# Reading a Nanobody Interface Through Its Substitutions

The target is a B box-type domain-containing protein from Thermodesulfobacteriota.

Target sequence: MEKEKRKKKKLAPGICDFCGEESPLCYICTHCEFTICQRCFIEHQKLFTRTGVTWVCPNCLNWETL

Starting nanobody, the first incumbent, numbered sequentially from its first residue: QVQLVESGGGSAQPGGSLRLSCAVSGSISSINSYGWFRQAPGKQRELVARINRKTNRTNYADSVKGRFTISRDNGWNTVYLQSNSLKPEDSAVYYCNVLIFYIEYYSMENYWGQGTQVTVSS

Backbone model:
Amino acid sequence: MEKEKRKKKKLAPGICDFCGEESPLCYICTHCEFTICQRCFIEHQKLFTRTGVTWVCPNCLNWETL
Amino acid sequence: QVQLVESGGGSAQPGGSLRLSCAVSGSISSINSYGWFRQAPGKQRELVARINRKTNRTNYADSVKGRFTISRDNGWNTVYLQSNSLKPEDSAVYYCNVLIFYIEYYSMENYWGQGTQVTVSS
């Protein structure tokens, strides 16, 4: 059973704010809903302040978990 | 660099409407997205609405969905927030925002206007 998938918000479907394309796997800021697909996040990781377990939303500057 | 000037704030009664405008000047082609944020006394600044320049897609805070609409002119020189069905809890200073990526410098910057007050009587 995959009932708990709905409650996890780490990777979810969305429209990437960086590339504009729909992706089933996006990081979404819990504070301002800035959305970045996993591909763009990995390809442009130097643009993002991050650790191995966090990233900083570029729109609102809040720390988010990966 | 960009400059942002908000207008259209003021007083409204519950159920009323206000239309906020943000005039944007400078390097518009560098802008990723435009947004409206708000901050009430004693609270953190929160997102109200965003529109992505590349995709024209919008996002709204749950508290304003169905009541507020972000839009822009054809040249992205002005963005608007049409605020309908206003409630006392919508009272705040509203800020226009743009997000710019400086890819060659590996940085991202937010630019903010000075704010415009919206007051909805209780």

Nothing here has been tested at the bench: the structures and the effects on binding all come from computed predictions.

## 1. R57L, L99E and S107V

The first design makes three substitutions in the binder: R57L in CDR2, and L99E and S107V in CDR3. It ranks far lower than the starting nanobody, which remains the incumbent. Originally, binder R57 lies against the target's I15, L99 rests on the target's P58, and S107 only grazes the target's L47. The model finds no reliable placement for the new side chains. One likely factor is L99E, which offers a charged group to a nonpolar proline, but the three effects cannot be separated.

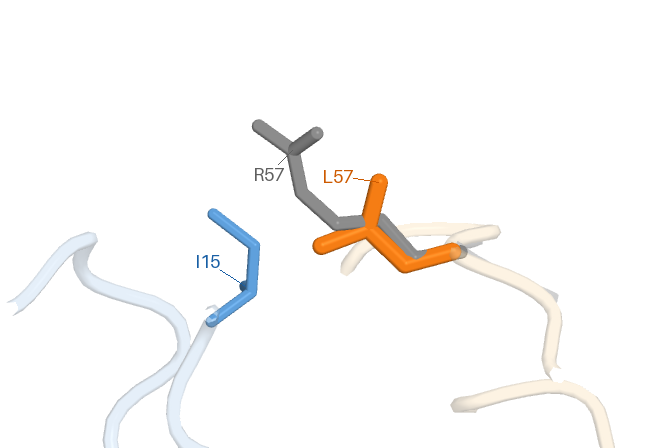
Close-up of R57L laid onto the earlier design's pose, with the old side chain in gray, the new one in orange and the target's I15 in blue. Throughout, dashed lines are the polar contacts of just the one model drawn; the text follows the consensus of the predictions, so the two can differ.

## 2. N59S

This design changes one CDR2 residue, N59S. It ranks level with the incumbent, which stays. Binder N59 sits at the margin of the interface, in slight contact with the target's E33. The shorter serine is just as loosely placed, near the target's C32 and E33. Both side chains are small and polar, and neither seems to contribute much, which probably explains the lack of change.

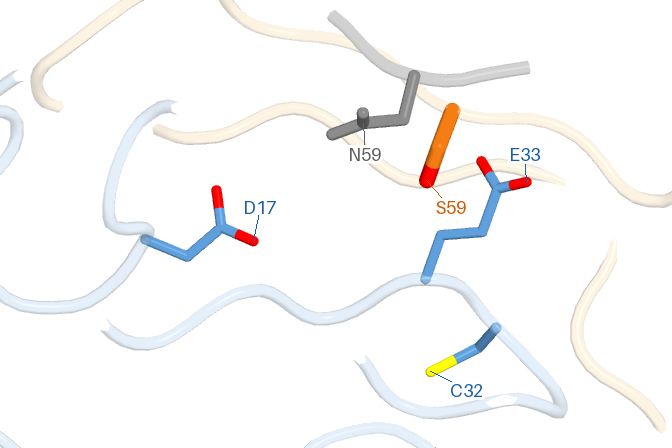
Close-up of N59S, with the target's D17, C32 and E33.

## 3. L99F

Here L99F stands alone in CDR3. The modelled interaction gets weaker, so the incumbent is kept. Leucine at 99 rests on the target's P58; phenylalanine has no dependable predicted position there. Since both residues are hydrophobic, greasiness alone is evidently not enough. The larger aromatic ring may simply be too big for the space.

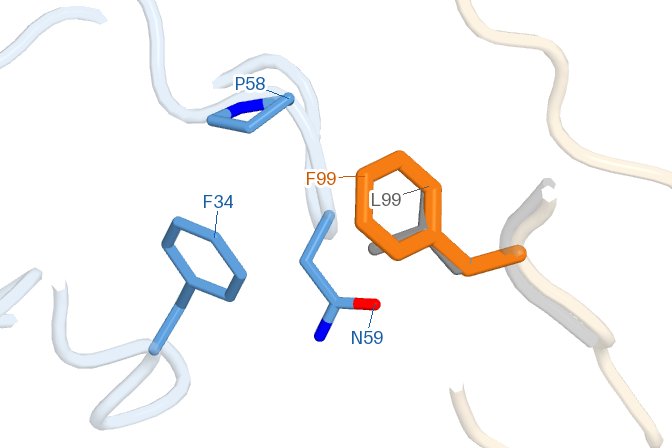
Close-up of L99F, with the target's F34, P58 and N59.

## 4. L99M

The same CDR3 position now receives methionine, L99M. This substitution too is predicted to destabilize the complex, and the incumbent holds. The leucine's contact with the target's P58 is again replaced by a side chain the model cannot place with confidence. Methionine is hydrophobic and close to leucine in size, so the contacts do not explain the loss. They suggest only that this position is particular about shape.

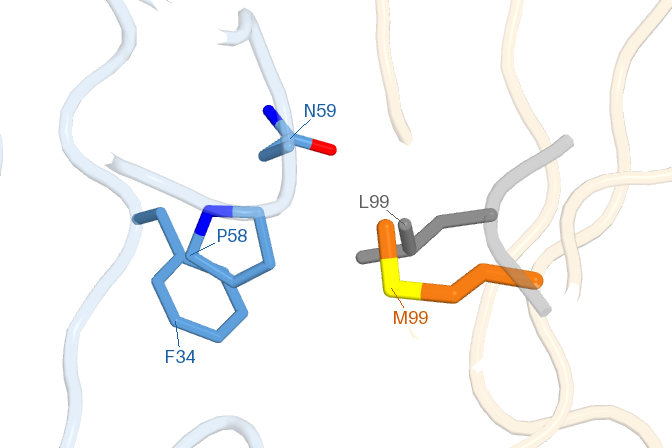
Close-up of L99M, with the target's F34, P58 and N59.

## 5. Y106F

Y106F removes a single hydroxyl group from a CDR3 side chain. The predicted binding is essentially unchanged, and the incumbent stays. Binder Y106 lies against the target's K46, and phenylalanine does the same. The aromatic ring is retained, so the hydroxyl appears to add little here.

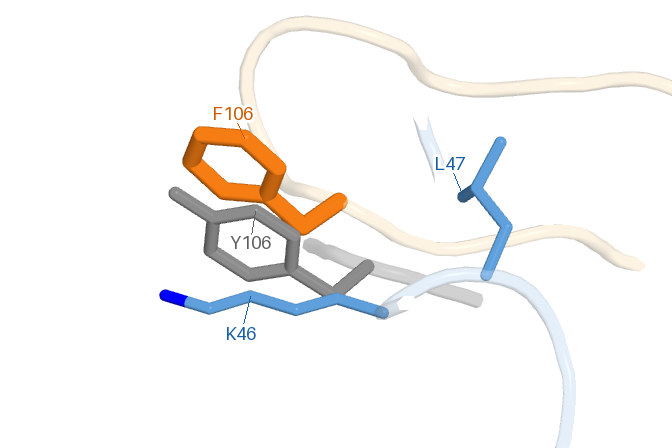
Close-up of Y106F, with the target's K46 and L47.

## 6. R57I

R57I tests CDR2 position 57 by itself. The design ranks lower, and the incumbent is retained. Arginine packs against the target's I15, and one might expect isoleucine to suit a hydrophobic neighbor. Instead, its position is left unresolved by the model. The substitution removes a positive charge from a region that includes the target's acidic D17, which may be what costs it.

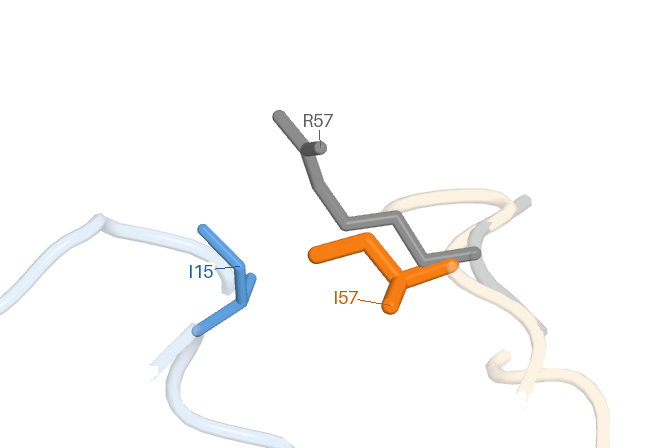
Close-up of R57I laid onto the earlier design's pose, with the target's I15.

## 7. F101Q

In CDR3, F101Q exchanges an aromatic side chain for a polar one. The modelled interaction weakens, and the incumbent remains. Binder F101 is surrounded by hydrophobic target residues, packing against F18, F34 and P58. Glutamine has no dependable placement among them. A polar amide is probably a poor substitute for an aromatic ring in such greasy surroundings.

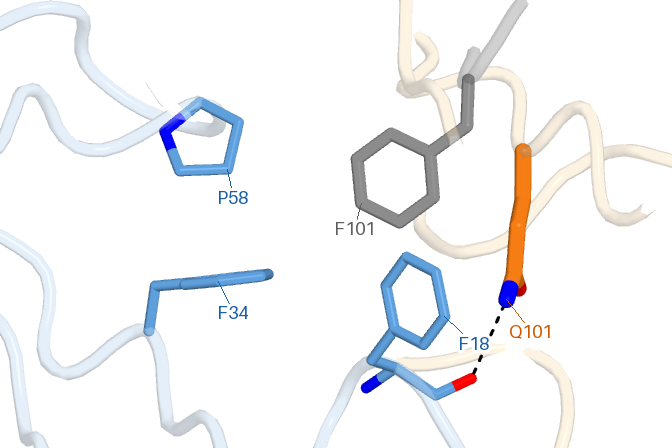
Close-up of F101Q, with the target's F18, F34 and P58.

## 8. R50N, N59H and L99K

This design combines R50N and N59H in CDR2 with L99K in CDR3. It is predicted to destabilize the complex, leaving the incumbent in place. Binder R50 forms a salt bridge with the target's D17 and packs on its F34, while N59 makes only slight contact with E33 and L99 covers P58. None of the replacements is confidently placed. Asparagine cannot form the salt bridge, and lysine brings charge to a nonpolar contact; either could contribute, but the design does not say which matters.

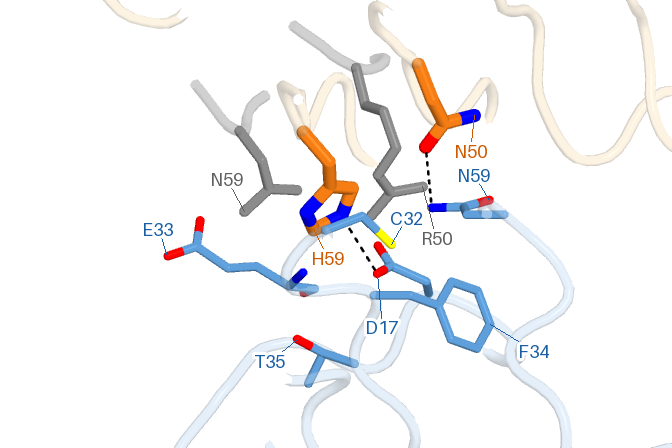
Close-up of N59H and R50N, with the target's D17, C32, E33, F34, T35 and N59.

## 9. N52R

N52R puts a long, charged side chain into CDR2. The design ranks below the incumbent, which is kept. Binder N52 hydrogen-bonds to the target's D17 twice over, at its backbone and at its side chain. Arginine's positive charge might seem well matched to that aspartate, yet the model gives it no trustworthy position. Its extra bulk may be the problem where a compact asparagine already fits.

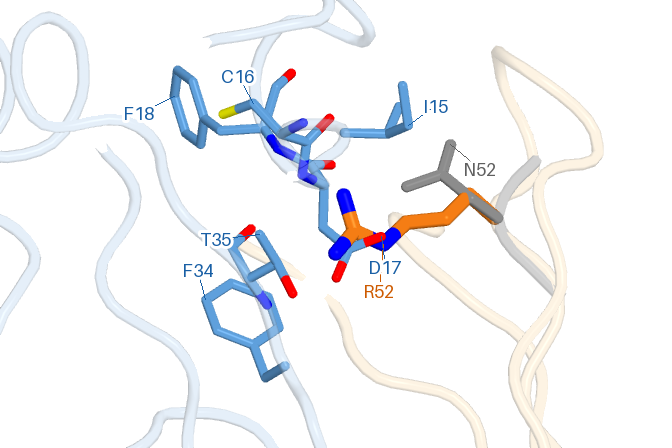
Close-up of N52R laid onto the earlier design's pose, with the target's I15, C16, D17, F18, F34 and T35.

## 10. R50I, L99G and Y106F

R50I in CDR2 is joined by L99G and Y106F in CDR3. The modelled interaction becomes much weaker, and the incumbent stands. In the incumbent, binder R50 pairs with the target's D17, L99 contacts P58 and Y106 lies against K46; here all three new side chains lack a clear placement. Y106F alone made no difference, so suspicion falls on the other two. Glycine has no side chain with which to cover the proline, and isoleucine has no charge to offer the aspartate.

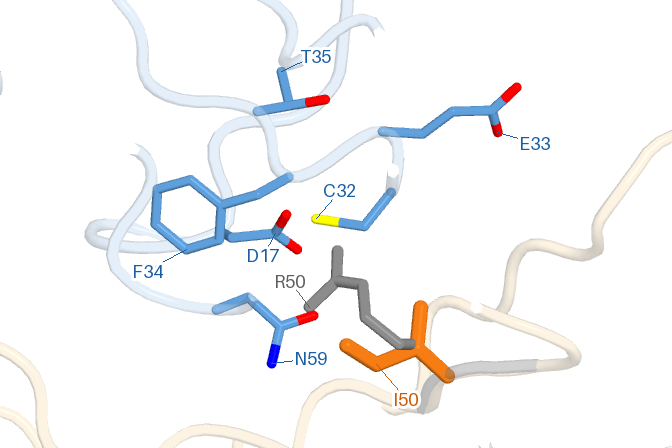
Close-up of R50I laid onto the earlier design's pose, with the target's D17, C32, E33, F34, T35 and N59.

## 11. N59R

N59R returns to the edge of CDR2. It leaves the predicted binding about where it was, so the incumbent is unchanged. The picture at the interface does change: arginine is modelled making hydrogen bonds to the backbone of the target's I15 and E33 and to T35, where asparagine made only slight contact. The contacts do not explain why these additions bring no predicted benefit. New hydrogen bonds are not automatically a gain.

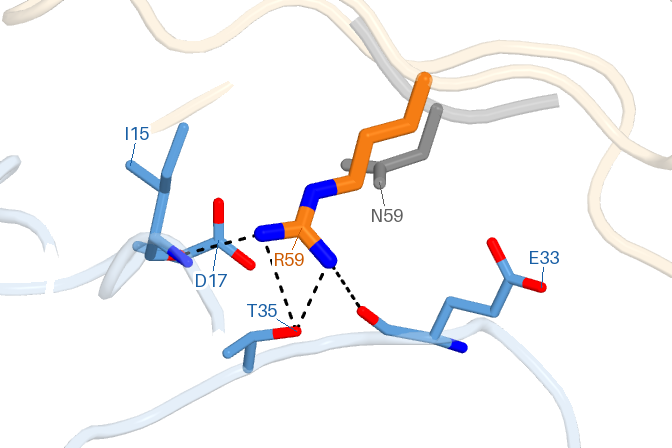
Close-up of N59R, with the target's I15, D17, E33 and T35.

## 12. L99E, Y106Q and S107T

Three CDR3 substitutions arrive together: L99E, Y106Q and S107T. The design ranks far lower, and the incumbent keeps its place. The contacts of binder L99 with the target's P58 and of Y106 with K46 give way to side chains without a reliable pose, as does the slight contact of S107 with L47. As in the first design, placing a negative charge against the proline is a plausible liability, though again it is not isolated.

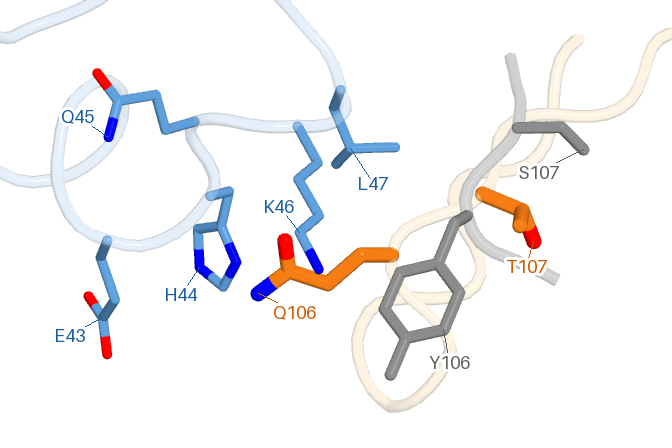
Close-up of Y106Q and S107T, with the target's E43, H44, Q45, K46 and L47.

## 13. N110H

N110H is a single substitution late in CDR3. It is predicted to stabilize the complex, and this design becomes the new incumbent. Binder N110 hydrogen-bonds to the backbone of the target's P58. Histidine keeps that bond and also packs against the target's L61, probably because its larger ring reaches more surface. Elsewhere, binder R50 now bonds to the backbone of the target's N59, while binder F101 loses its contact with F34.

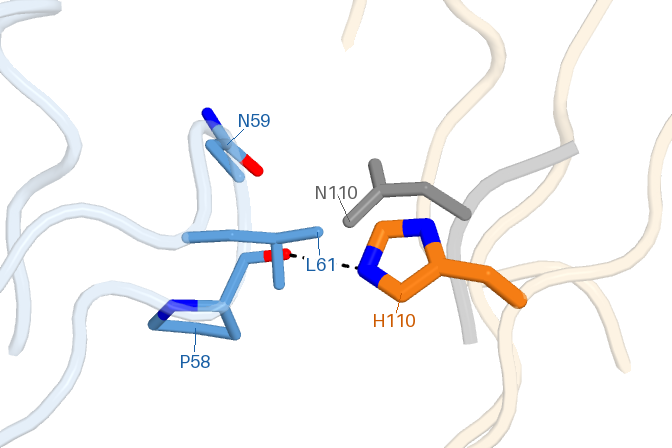
Close-up of N110H, with the target's P58, N59 and L61.

## 14. R50N, R57D and I103L

Built on the H110 design, this one carries R50N and R57D in CDR2 and I103L in CDR3. The complex is predicted to be greatly destabilized, and the incumbent stays. In the incumbent, binder R57 forms a salt bridge with the target's D17 and hydrogen bonds with E33 and T35, R50 bonds to N59, and I103 packs on F18 and H44. No replacement has a dependable position. R57D would bring a negative charge towards the target's own aspartate, a likely source of repulsion, but the loss is shared by three changes.

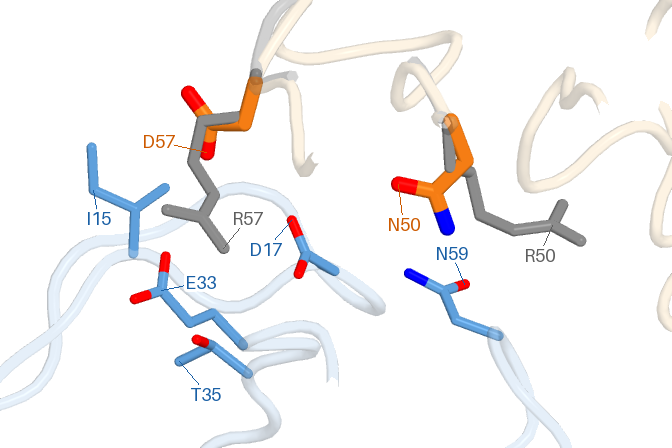
Close-up of R57D and R50N laid onto the earlier design's pose, with the target's I15, D17, E33, T35 and N59.

## 15. Y106D, M108I and H110N

This CDR3 design pairs Y106D and M108I with H110N, which restores the original asparagine. It ranks lower, and the incumbent is kept. D106 leaves the target's K46 and makes only slight contact with L47. I108 still covers the target's L47 and P58 but no longer touches F48. N110 retains its bond to the P58 backbone without the packing on L61. Losing the histidine's ring is a reasonable partial explanation, although the other two changes may matter as well.

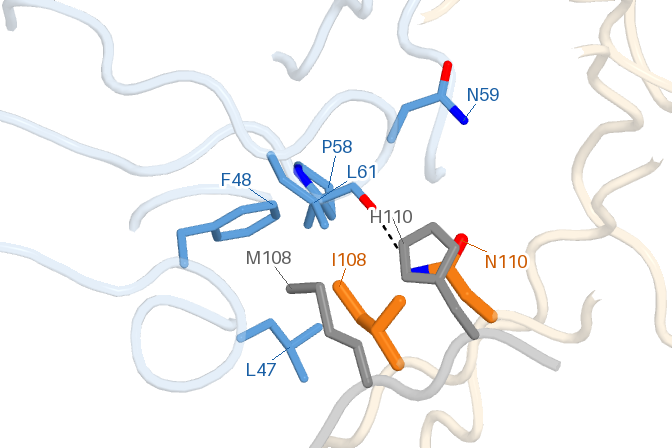
Close-up of M108I and H110N, with the target's L47, F48, P58, N59 and L61.

## 16. Y106S

Y106S trims a CDR3 tyrosine to a small polar residue. The computed ranking hardly moves, and the incumbent remains. Where the tyrosine packs on the target's K46, serine only skims K46 and L47. Together with the neutral result for Y106F, this suggests that neither the hydroxyl nor the ring is essential at 106.

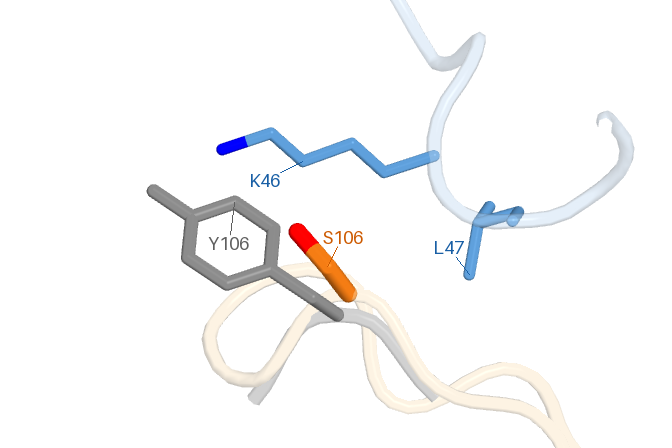
Close-up of Y106S, with the target's K46 and L47.

## 17. R50G, Y106S and M108K

R50G in CDR2 is combined with Y106S and M108K in CDR3. The modelled interaction gets stronger, and this design takes over as the incumbent. G50 has no lasting contact with the target, so the bonds from binder R50 to the target's N59 disappear. K108 gives up the methionine's packing on the target's L47 and F48, but hydrogen-bonds to the L47 backbone and to T49 while still resting on P58. Lysine's ability to hydrogen-bond may help. Y106S was neutral alone, but the shares of R50G and M108K remain unknown.

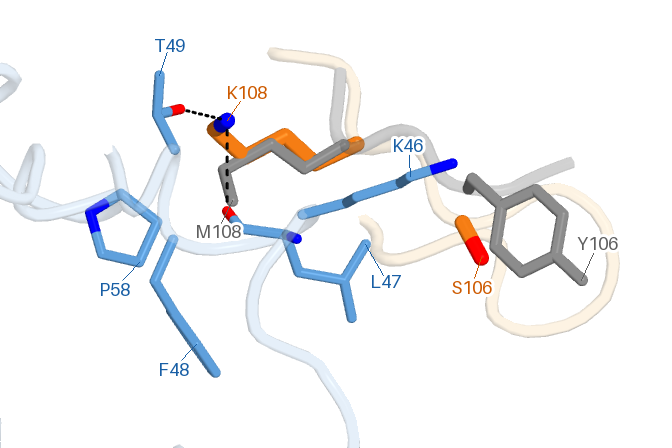
Close-up of M108K and Y106S, with the target's K46, L47, F48, T49 and P58.

## 18. T55L

T55L makes one CDR2 side chain larger and more hydrophobic. The design ranks higher and becomes the incumbent. Binder T55 packs on the target's I15 and D17 and hydrogen-bonds to D17. Leucine loses that bond but keeps the packing and extends it to G20. The added nonpolar surface probably suits the neighboring isoleucine. Nearby, binder N52 regains a hydrogen bond to the D17 side chain, while K54 loses its contacts with F18 and C19.

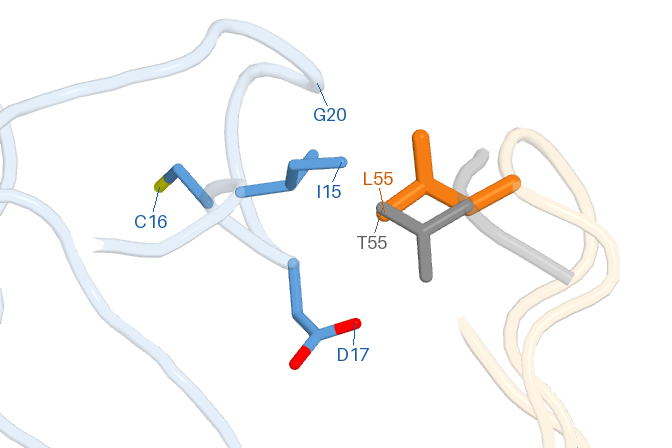
Close-up of T55L, with the target's I15, C16, D17 and G20.

## 19. N52S, N59H and K108I

The last design places N52S and N59H in CDR2 alongside K108I in CDR3. It ranks far lower, and the incumbent is retained. At stake are binder N52's hydrogen bonds to the target's D17, N59's packing on C32, and K108's bonds to the L47 backbone and T49. None of the new side chains is placed with confidence. Isoleucine cannot replace lysine's hydrogen bonds, which may account for part of the loss, but the three changes are not separated.

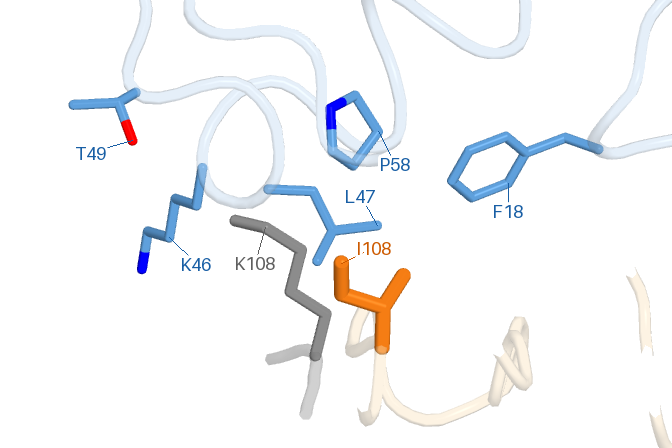
Close-up of K108I, with the target's F18, K46, L47, T49 and P58.

## The overall best design

The design from section 18 finishes on top. It carries R50G, T55L, Y106S, M108K and N110H, and its predicted binding is far stronger than that of the starting nanobody.

Final sequence: QVQLVESGGGSAQPGGSLRLSCAVSGSISSINSYGWFRQAPGKQRELVAGINRKLNRTNYADSVKGRFTISRDNGWNTVYLQSNSLKPEDSAVYYCNVLIFYIEYSSKEHYWGQGTQVTVSS

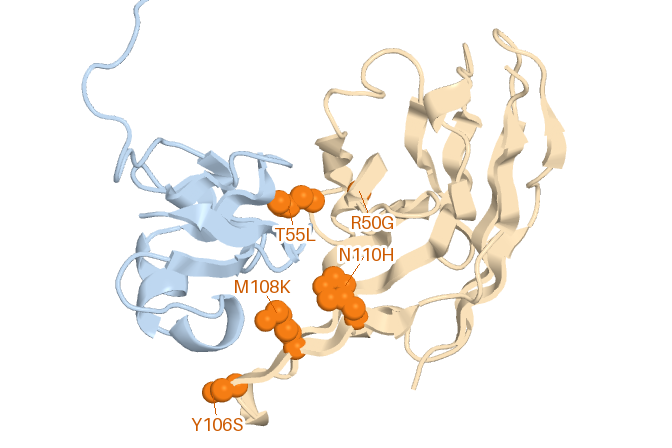
The whole final complex, with the target in pale blue, the binder in pale orange and the side chains that differ from the start shown as orange spheres.

## What this target wants from a binder

In CDR2, the predictions favor a compact asparagine at 52 to hydrogen-bond with the target's D17, and a positively charged arginine at 57. Isoleucine at 57 ranks lower by itself, and leucine and aspartate appear only in losing combinations. At 55, a leucine against the target's I15 and G20 is preferred to threonine.

In CDR3, position 99 calls for leucine against the target's P58: phenylalanine and methionine each rank lower alone, and charged residues or glycine fare badly in combinations. Position 101 favors an aromatic side chain among hydrophobic neighbors. At 110, histidine is favored for joining a hydrogen bond at P58 to packing on L61. Lysine at 108 looks promising beside T49, but it has only been tried in company.

Positions 59 and 106 tolerate several single changes, so they offer freedom more than binding strength. Position 50 remains open: glycine sits in the best design, yet its own effect is unknown. The predictions advise against polar replacements at 101, bulk at 52, and the loss of positive charge at 57.